This page follows a nanobody (VHH) aimed at a bacterial protein annotated as an addiction module antitoxin. Such proteins belong to toxin–antitoxin systems, in which an antitoxin holds a toxin in check. The sequence shown may be one domain of it.

Target: MPYDLRVDRQVIKDVGHLDPKIFRQVVTRILELGQNPRPHDSEELKAYRDPKVPGRKGFRADQGEYRVLYTVDEARKVVIVFRVAHRHEVYRVT

Starting binder: QVQLVESGGGVVQAGGSLRLSCAASGSIDSDDTVAWYRQAPGNVRRLVAAINSIFKRNNYEDSVRGRFTISRDNAENTVSLQMNSLKPEDTAIYYCNVRPLLISSPGRPASWGQGTQVTVSS

Predicted complex (target, then binder):
Amino acid sequence: MPYDLRVDRQVIKDVGHLDPKIFRQVVTRILELGQNPRPHDSEELKAYRDPKVPGRKGFRADQGEYRVLYTVDEARKVVIVFRVAHRHEVYRVT
Amino acid sequence: QVQLVESGGGVVQAGGSLRLSCAASGSIDSDDTVAWYRQAPGNVRRLVAAINSIFKRNNYEDSVRGRFTISRDNAENTVSLQMNSLKPEDTAIYYCNVRPLLISSPGRPASWGQGTQVTVSS
């Protein structure tokens, strides 16, 4: 079953300055998380603390040098993408 | 909930063209993402093309860029996929999809069509 997919408004800002090819790849990656929220290269963000739902796990999916940061609500079948960050900046946004 | 009906699929020779259409039962929000996905036998459903106002450009899978064009007609409440220079690798079931994308948008679930078969013969 496909998941519902939502993005935080901050994601628009996060991707807005990306080079056009990278932008397309990152946005495609985001849109495909609704089909498969745990691709085999995704990783749990062990230090992540969800501000709204205590204990909710965060994940990352890689796209080149960039990381798509998201949570999954399994009960409602929803993926929420909350940030896109360069791999060197992931700790700053989590 | 918006109901979606795809049409325009069929059998076509390589190099040919098809135009897929997706009719929506209700208005599509300007902030919704409208997209076409496809699923070849034995594969997962993958994004082909997407349009929404939130991202400033249409999104295309690399293998279809330059050959496929997604468009949206608000007056007719439809989304189309013009497919030119078709290849056997484009053979798949094509699905129309409409979803609110911003988390602040009304919490409607994504809507999917039933799919339309496209078969490209050599």

Numbering runs sequentially along each chain, not by an antibody scheme. Every structure here, and every change in binding, is computed; nothing has been measured.

The starting design sits across helices and a strand of the target. From CDR2, binder Ile54, Phe55, Arg57 and Asn59 face the helices, where they meet target Ile12, Val15, Phe23, Val27 and Thr28. CDR3 runs beside the target strand: binder Leu101 and Ile103 both pair backbone to backbone with target Val7, while Leu102 rests on target Arg9 and Ile12. Framework residues add to the edges, with binder Leu47 against target Leu31 and Trp112 against target Pro2 and Gln35.

Each variant starts from the incumbent, the best design so far. Its replacements are carried forward only if the variant is predicted to bind better.

## Variant 1: N59D

With N59D, predicted binding weakens sharply, and the incumbent stays. Binder Asn59, in CDR2, lies against target Val27 and hydrogen-bonds to target Thr28. With Asp59, the model finds no dependable placement at the interface. The two side chains are nearly the same size, so the likely problem is the new negative charge in place of a neutral amide.

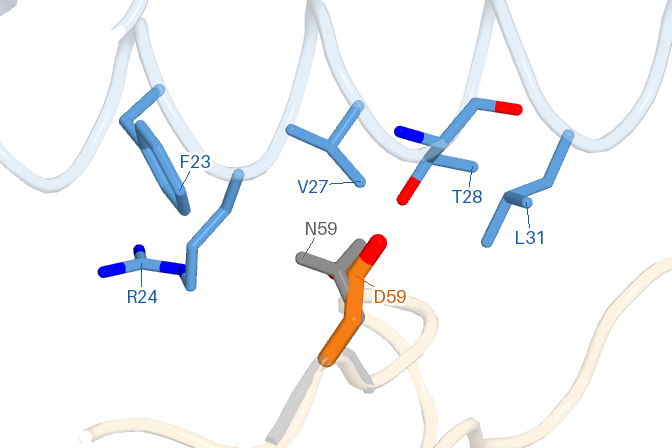
N59D in close-up, with the old side chain gray, the new one orange and target Phe23, Arg24, Val27, Thr28 and Leu31 blue. Only one of the repeated predictions is pictured each time, with dashes for its possible hydrogen bonds; the description keeps to bonds found in a majority of the models.

## Variant 2: I54Q and R108T

I54Q with R108T: a much worse binder, by prediction. The incumbent stays. Binder Ile54 in CDR2 sits on target Ile12, and the backbone of Arg108 in CDR3 hydrogen-bonds to target Arg6. Neither contact can be read reliably in the variant. Polar glutamine is probably a poorer match for target Ile12, but the pair doesn't show which replacement does the harm.

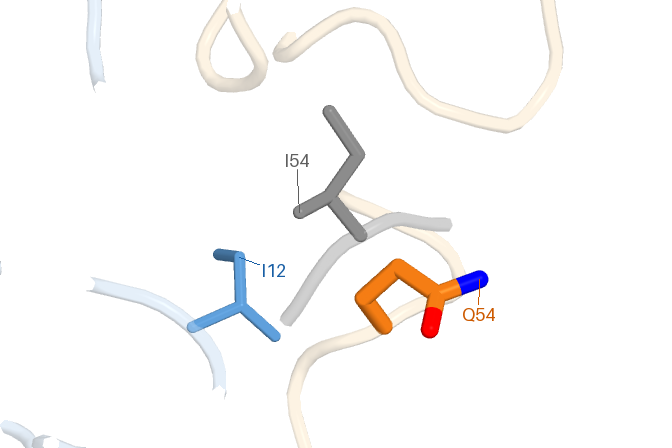
I54Q in close-up, beside target Ile12.

## Variant 3: R57A and L102V

R57A and L102V: predicted binding deteriorates versus the incumbent, which is retained. In CDR2, Ala57 still touches target Phe23, as Arg57 did. In CDR3, Leu102 covers target Arg9 and Ile12, whereas Val102 keeps only Arg9. The shorter side chain probably leaves target Ile12 less well covered, though the two replacements aren't separated.

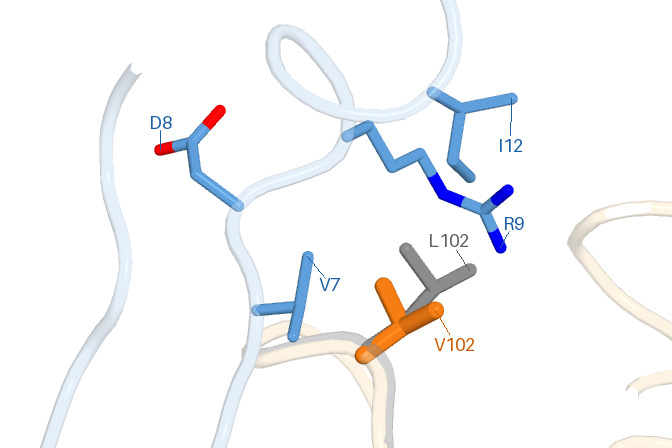
L102V in close-up, with target Val7, Asp8, Arg9 and Ile12.

## Variant 4: I54V and F55K

The entry for I54V with F55K lists its predicted effect on binding as strongly unfavorable, so neither is kept. These CDR2 neighbors face a greasy patch: binder Ile54 meets target Ile12, and Phe55 meets target Val15, Phe23 and Val27. The model no longer places either residue with any certainty. A charged lysine likely suits that patch badly; the milder I54V can't be judged from this pair.

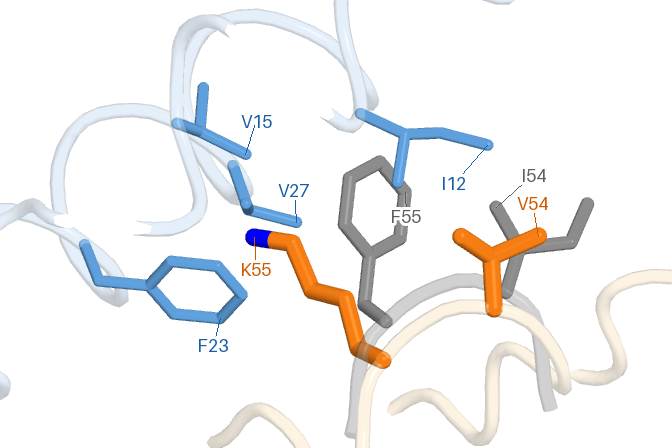
I54V and F55K in close-up, with target Ile12, Val15, Phe23 and Val27.

## Variant 5: L101R and R108W

For this binder, L101R plus R108W is predicted to hinder binding badly, and the incumbent stands. Binder Leu101, in CDR3, packs against target Leu5, Val7 and Leu31 and pairs with Val7 through its backbone. Arg108 offers a backbone hydrogen bond to target Arg6. The variant yields no trustworthy interface. A charged arginine among those hydrophobic target residues is a plausible cause, but R108W may contribute.

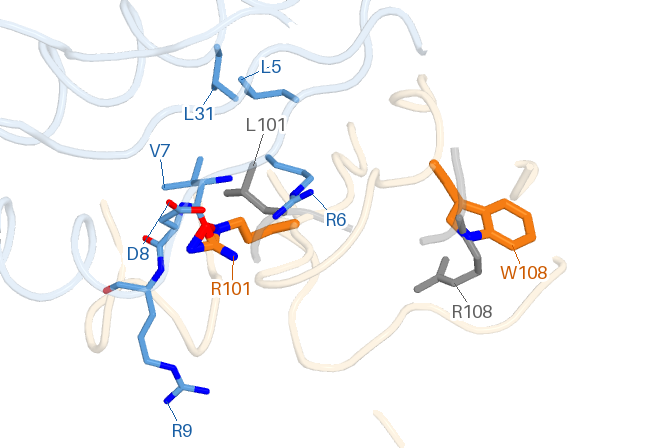
L101R and R108W in close-up, with target Leu5, Arg6, Val7, Asp8, Arg9 and Leu31.

## Variant 6: I54W and R99M

In terms of binding the target, I54W with R99M presumably makes the binder far inferior to the incumbent, according to the model. Nothing carries forward. Binder Ile54 fits against target Ile12, while Arg99 in CDR3 only skims target Tyr3, Asp4 and Leu5. No pose of the variant can be relied on. Tryptophan is much larger than isoleucine and may not fit, but the contacts can't assign the loss.

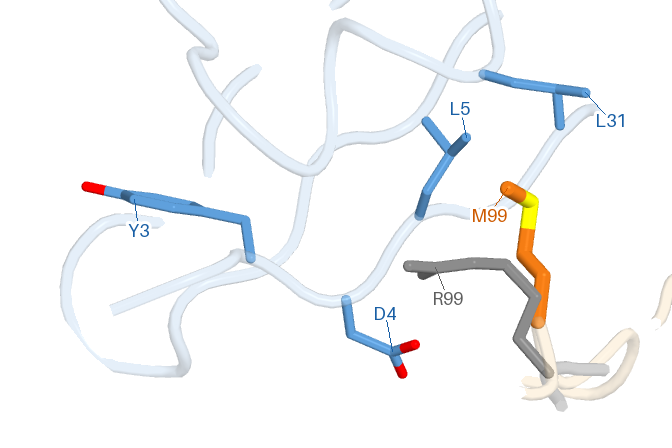
R99M in close-up, with target Tyr3, Asp4, Leu5 and Leu31.

## Variant 7: F55P and P100G

With F55P and P100G, predicted binding weakens greatly, leaving the incumbent in place. Binder Phe55 spreads over target Val15, Phe23 and Val27; Pro100, at the start of the CDR3 contact, packs on target Arg6 and hydrogen-bonds to it through its backbone. Both contacts become unreadable. Proline lacks phenylalanine's broad aromatic surface, a likely part of the loss, with P100G's share unknown.

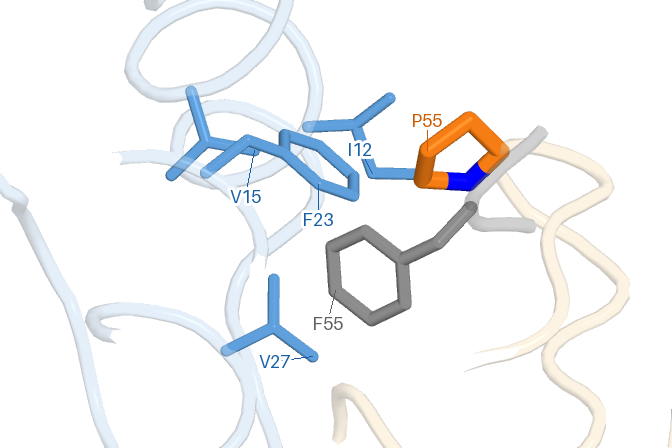
F55P in close-up, with target Ile12, Val15, Phe23 and Val27.

## Variant 8: A50G and L101F

A50G with L101F: a much worse binder, as predicted by the model. The incumbent remains. Binder Ala50 in CDR2 lies at the margin of target Leu31, and Leu101 packs on target Leu5, Val7 and Leu31. The variant has no well-defined interface. Phenylalanine keeps the hydrophobic character but is bulkier, so size may matter at 101; A50G clouds that reading.

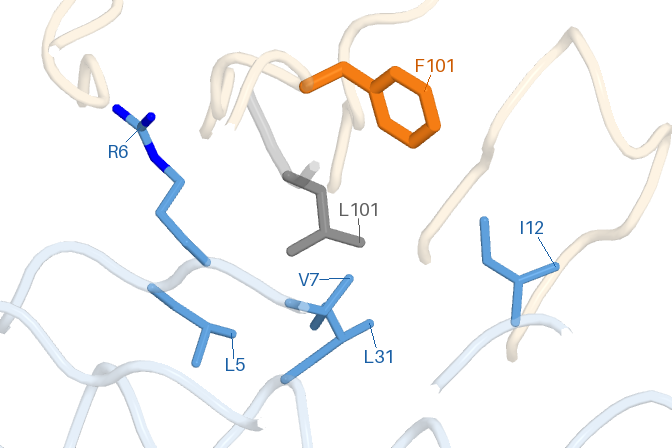
L101F in close-up, with target Leu5, Arg6, Val7, Ile12 and Leu31.

## Variant 9: N59Q and S104T

N59Q and S104T: predicted binding deteriorates versus the incumbent, and both are dropped. Binder Gln59 packs on target Phe23 and Val27, but the hydrogen bond that Asn59 made to target Thr28 is gone. In CDR3, Thr104 grazes target Arg9 much as Ser104 did. The lost hydrogen bond is the clearest change, suggesting that the longer amide doesn't replace the shorter one.

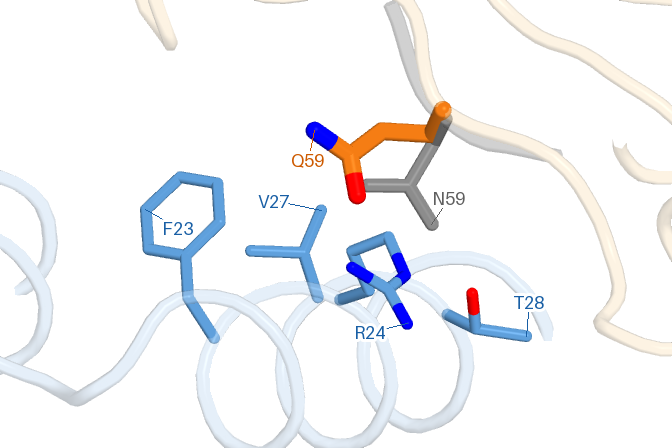
N59Q in close-up, with target Phe23, Arg24, Val27 and Thr28.

## Variant 10: T33R and R108L

The entry for T33R with R108L lists its predicted effect on binding as strongly unfavorable; the incumbent is unchanged. Binder Thr33, in CDR1, just reaches target Leu31, and Arg108 hydrogen-bonds through its backbone to target Arg6. Neither position is placed convincingly in the variant. A large, charged arginine facing target Leu31 is a possible cause, but the pair leaves it unproven.

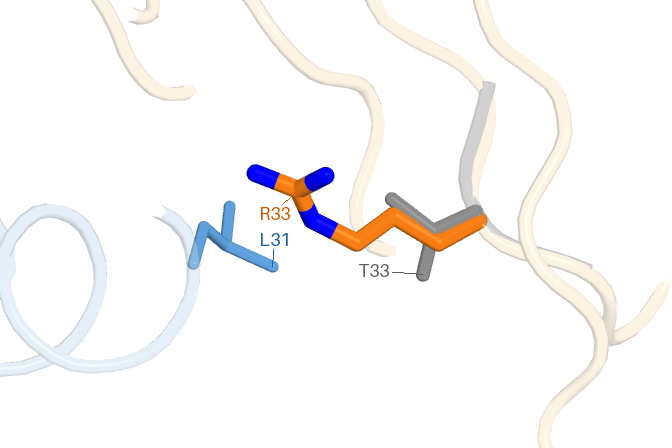
T33R in close-up, beside target Leu31.

## Variant 11: R99Q and S104D

For this binder, R99Q plus S104D is predicted to help binding, and both replacements join the incumbent. In CDR3, Gln99 stays near target Asp4 and Leu5 but no longer near Tyr3. Asp104 forms a salt bridge with target Arg9, where Ser104 had only a glancing contact. That pairing of opposite charges probably helps, although R99Q could share the credit.

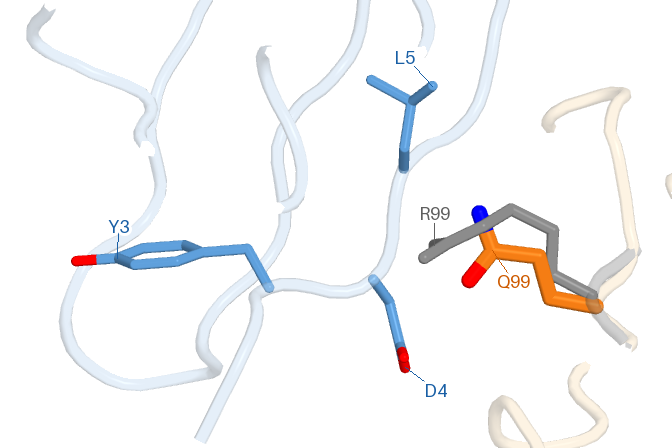
R99Q in close-up, with target Tyr3, Asp4 and Leu5.

## Variant 12: V34A and G107N

In terms of binding the target, V34A with G107N presumably makes the binder superior to the incumbent, on the model's prediction. Both are carried forward. Binder position 34, in CDR1, has no steady target contact before or after. In CDR3, Gly107 merely brushes target Arg6, while Asn107 hydrogen-bonds to it. The new polar side chain is the visible gain, but V34A isn't tested apart.

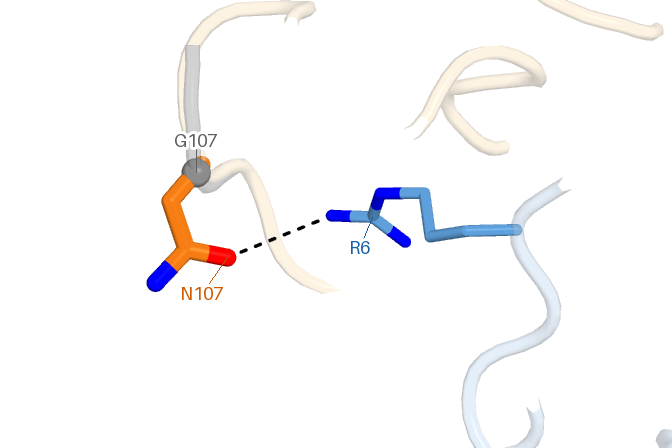
G107N in close-up, beside target Arg6.

## Variant 13: A110P

With A110P, predicted binding improves, and Pro110 enters the incumbent. Binder Ala110, late in CDR3, has a marginal contact with target Asp4; Pro110 packs against it. As the only replacement, A110P accounts for the predicted gain. Proline's larger side chain probably offers more surface to that target residue.

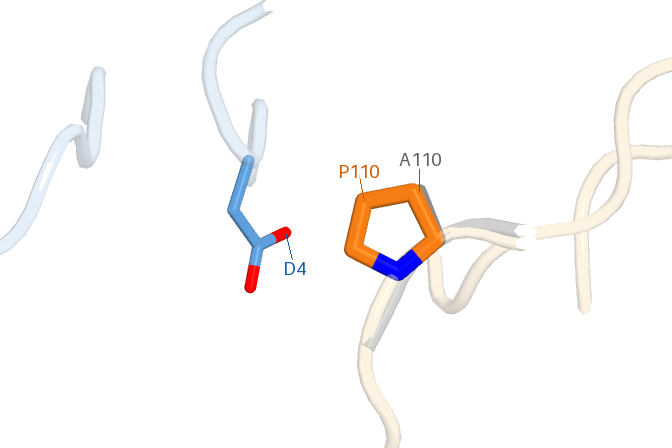
A110P in close-up, beside target Asp4.

## Variant 14: N59Y and Q99T

N59Y with Q99T: a much worse binder, the model predicts. The incumbent holds. Its Asn59 packs on target Arg24 and Val27 and hydrogen-bonds to Thr28 and the backbone of Arg24. Tyr59 instead packs on target Thr28 and Leu31. Thr99 loses Gln99's hydrogen bond to the backbone of target Leu5. Nearby, binder Arg46 loses its salt bridge with target Glu32, and Leu47 its backbone hydrogen bond there. Tyrosine's bulk may disturb this region, but Q99T also costs a contact.

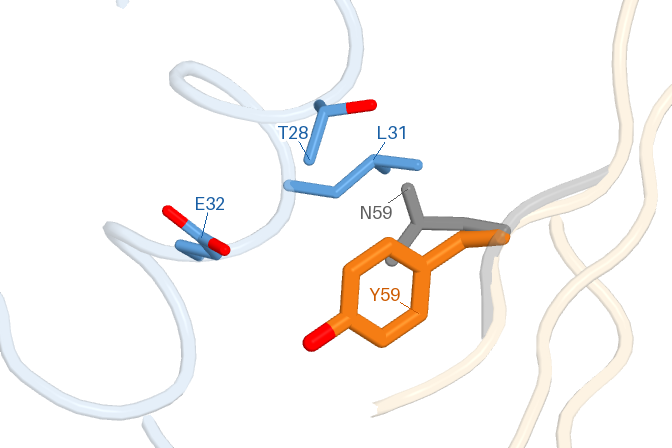
N59Y in close-up, with target Thr28, Leu31 and Glu32.

## Variant 15: L102A and P106R

L102A and P106R: predicted binding deteriorates greatly versus the incumbent, so neither is adopted. Binder Leu102 packs on target Arg9 and Ile12, and its backbone hydrogen-bonds to target Arg6. Ala102 has only loose contacts with target Arg6, Val7 and Arg9. Arg106 stays at the fringe of target Arg6, as Pro106 did. Alanine's small side chain probably gives up useful coverage, while the added positive charge at 106 may also hurt.

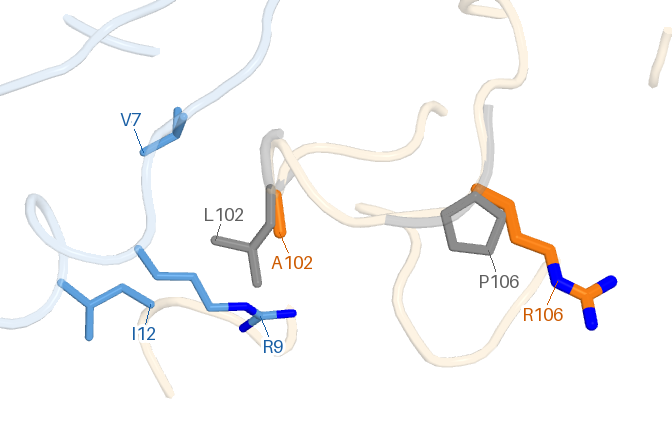
L102A and P106R in close-up, with target Val7, Arg9 and Ile12.

## Variant 16: I54W and L101E

The entry for I54W with L101E lists its predicted effect on binding as strongly unfavorable, and the incumbent stays. Binder Ile54 packs on target Ile12; Leu101 packs on target Val7 and pairs with its backbone. The model can't settle on an interface for the variant. Glutamate's charge is likely unwelcome beside target Val7, but tryptophan's bulk at 54 is an equally open explanation.

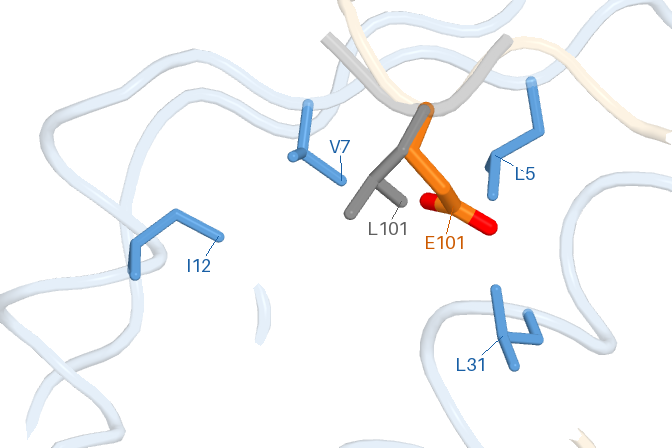
L101E in close-up, with target Leu5, Val7, Ile12 and Leu31.

## Variant 17: R108G

For this binder, R108G is predicted to be binding-neutral, so the incumbent keeps Arg108. Gly108 only skirts target Arg6, losing the backbone hydrogen bond, but the backbone of neighboring Asn107 gains one to the same residue. Binder Phe55 also loses its contact with target Val15. The exchange of one backbone bond for another may explain the near-even result.

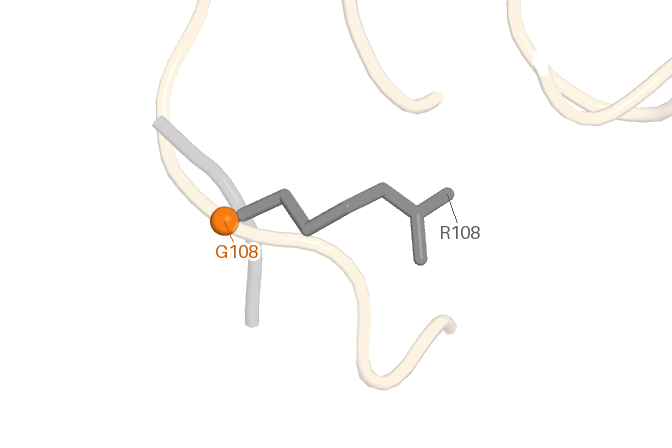
R108G in close-up, with no target residue near enough to be drawn.

## The final design

The best design overall is the incumbent after A110P, carrying V34A, R99Q, S104D, G107N and A110P. It is predicted to bind far better than the starting design.

Final binder: QVQLVESGGGVVQAGGSLRLSCAASGSIDSDDTAAWYRQAPGNVRRLVAAINSIFKRNNYEDSVRGRFTISRDNAENTVSLQMNSLKPEDTAIYYCNVQPLLIDSPNRPPSWGQGTQVTVSS

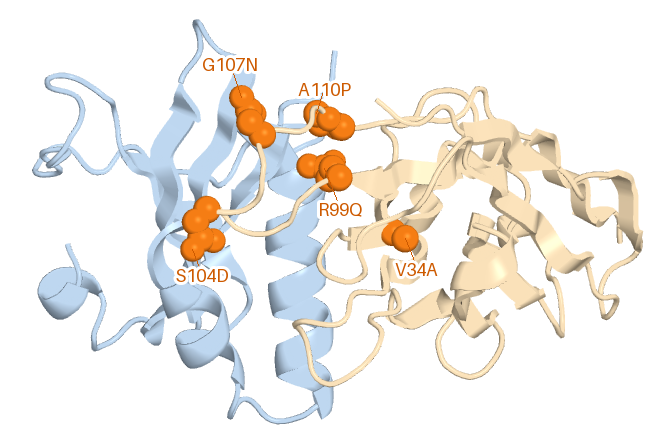
The whole final complex, with the target pale blue, the binder pale orange and the side chains that differ from the start shown as orange spheres.

## What this target wants from a binder

The predictions favor a hydrophobic CDR2 against the target's helices. Phenylalanine at binder 55 covers target Ile12, Val15, Phe23 and Val27; lysine and proline there both came with large predicted losses, each alongside another replacement. Isoleucine at 54 suits target Ile12, and no variant with glutamine, valine or tryptophan there did well, though none was tested alone.

Binder 59 favors asparagine, compact and neutral, able to hydrogen-bond to target Thr28. Aspartate alone is predicted to be much worse, and the variants with glutamine or tyrosine also lose ground.

Along the target strand, leucine at binder 101 looks preferable to arginine, glutamate or phenylalanine, and leucine at 102 to valine or alanine. All those comparisons come from paired replacements, so they're guides, not proofs.

Near target Arg9, an acidic side chain at binder 104 is favored, with a salt bridge in the final model. Asparagine at 107 may help near target Arg6, although that side-chain hydrogen bond isn't among the final model's main contacts. Proline at 110, against target Asp4, has the clearest support because it was tested alone. The side chain at 108 seems to matter little, since glycine is predicted to do about as well as arginine.

In short, the predictions advise against charge or excess bulk in the hydrophobic contacts, and favor polar or acidic groups where they can meet the target's arginines.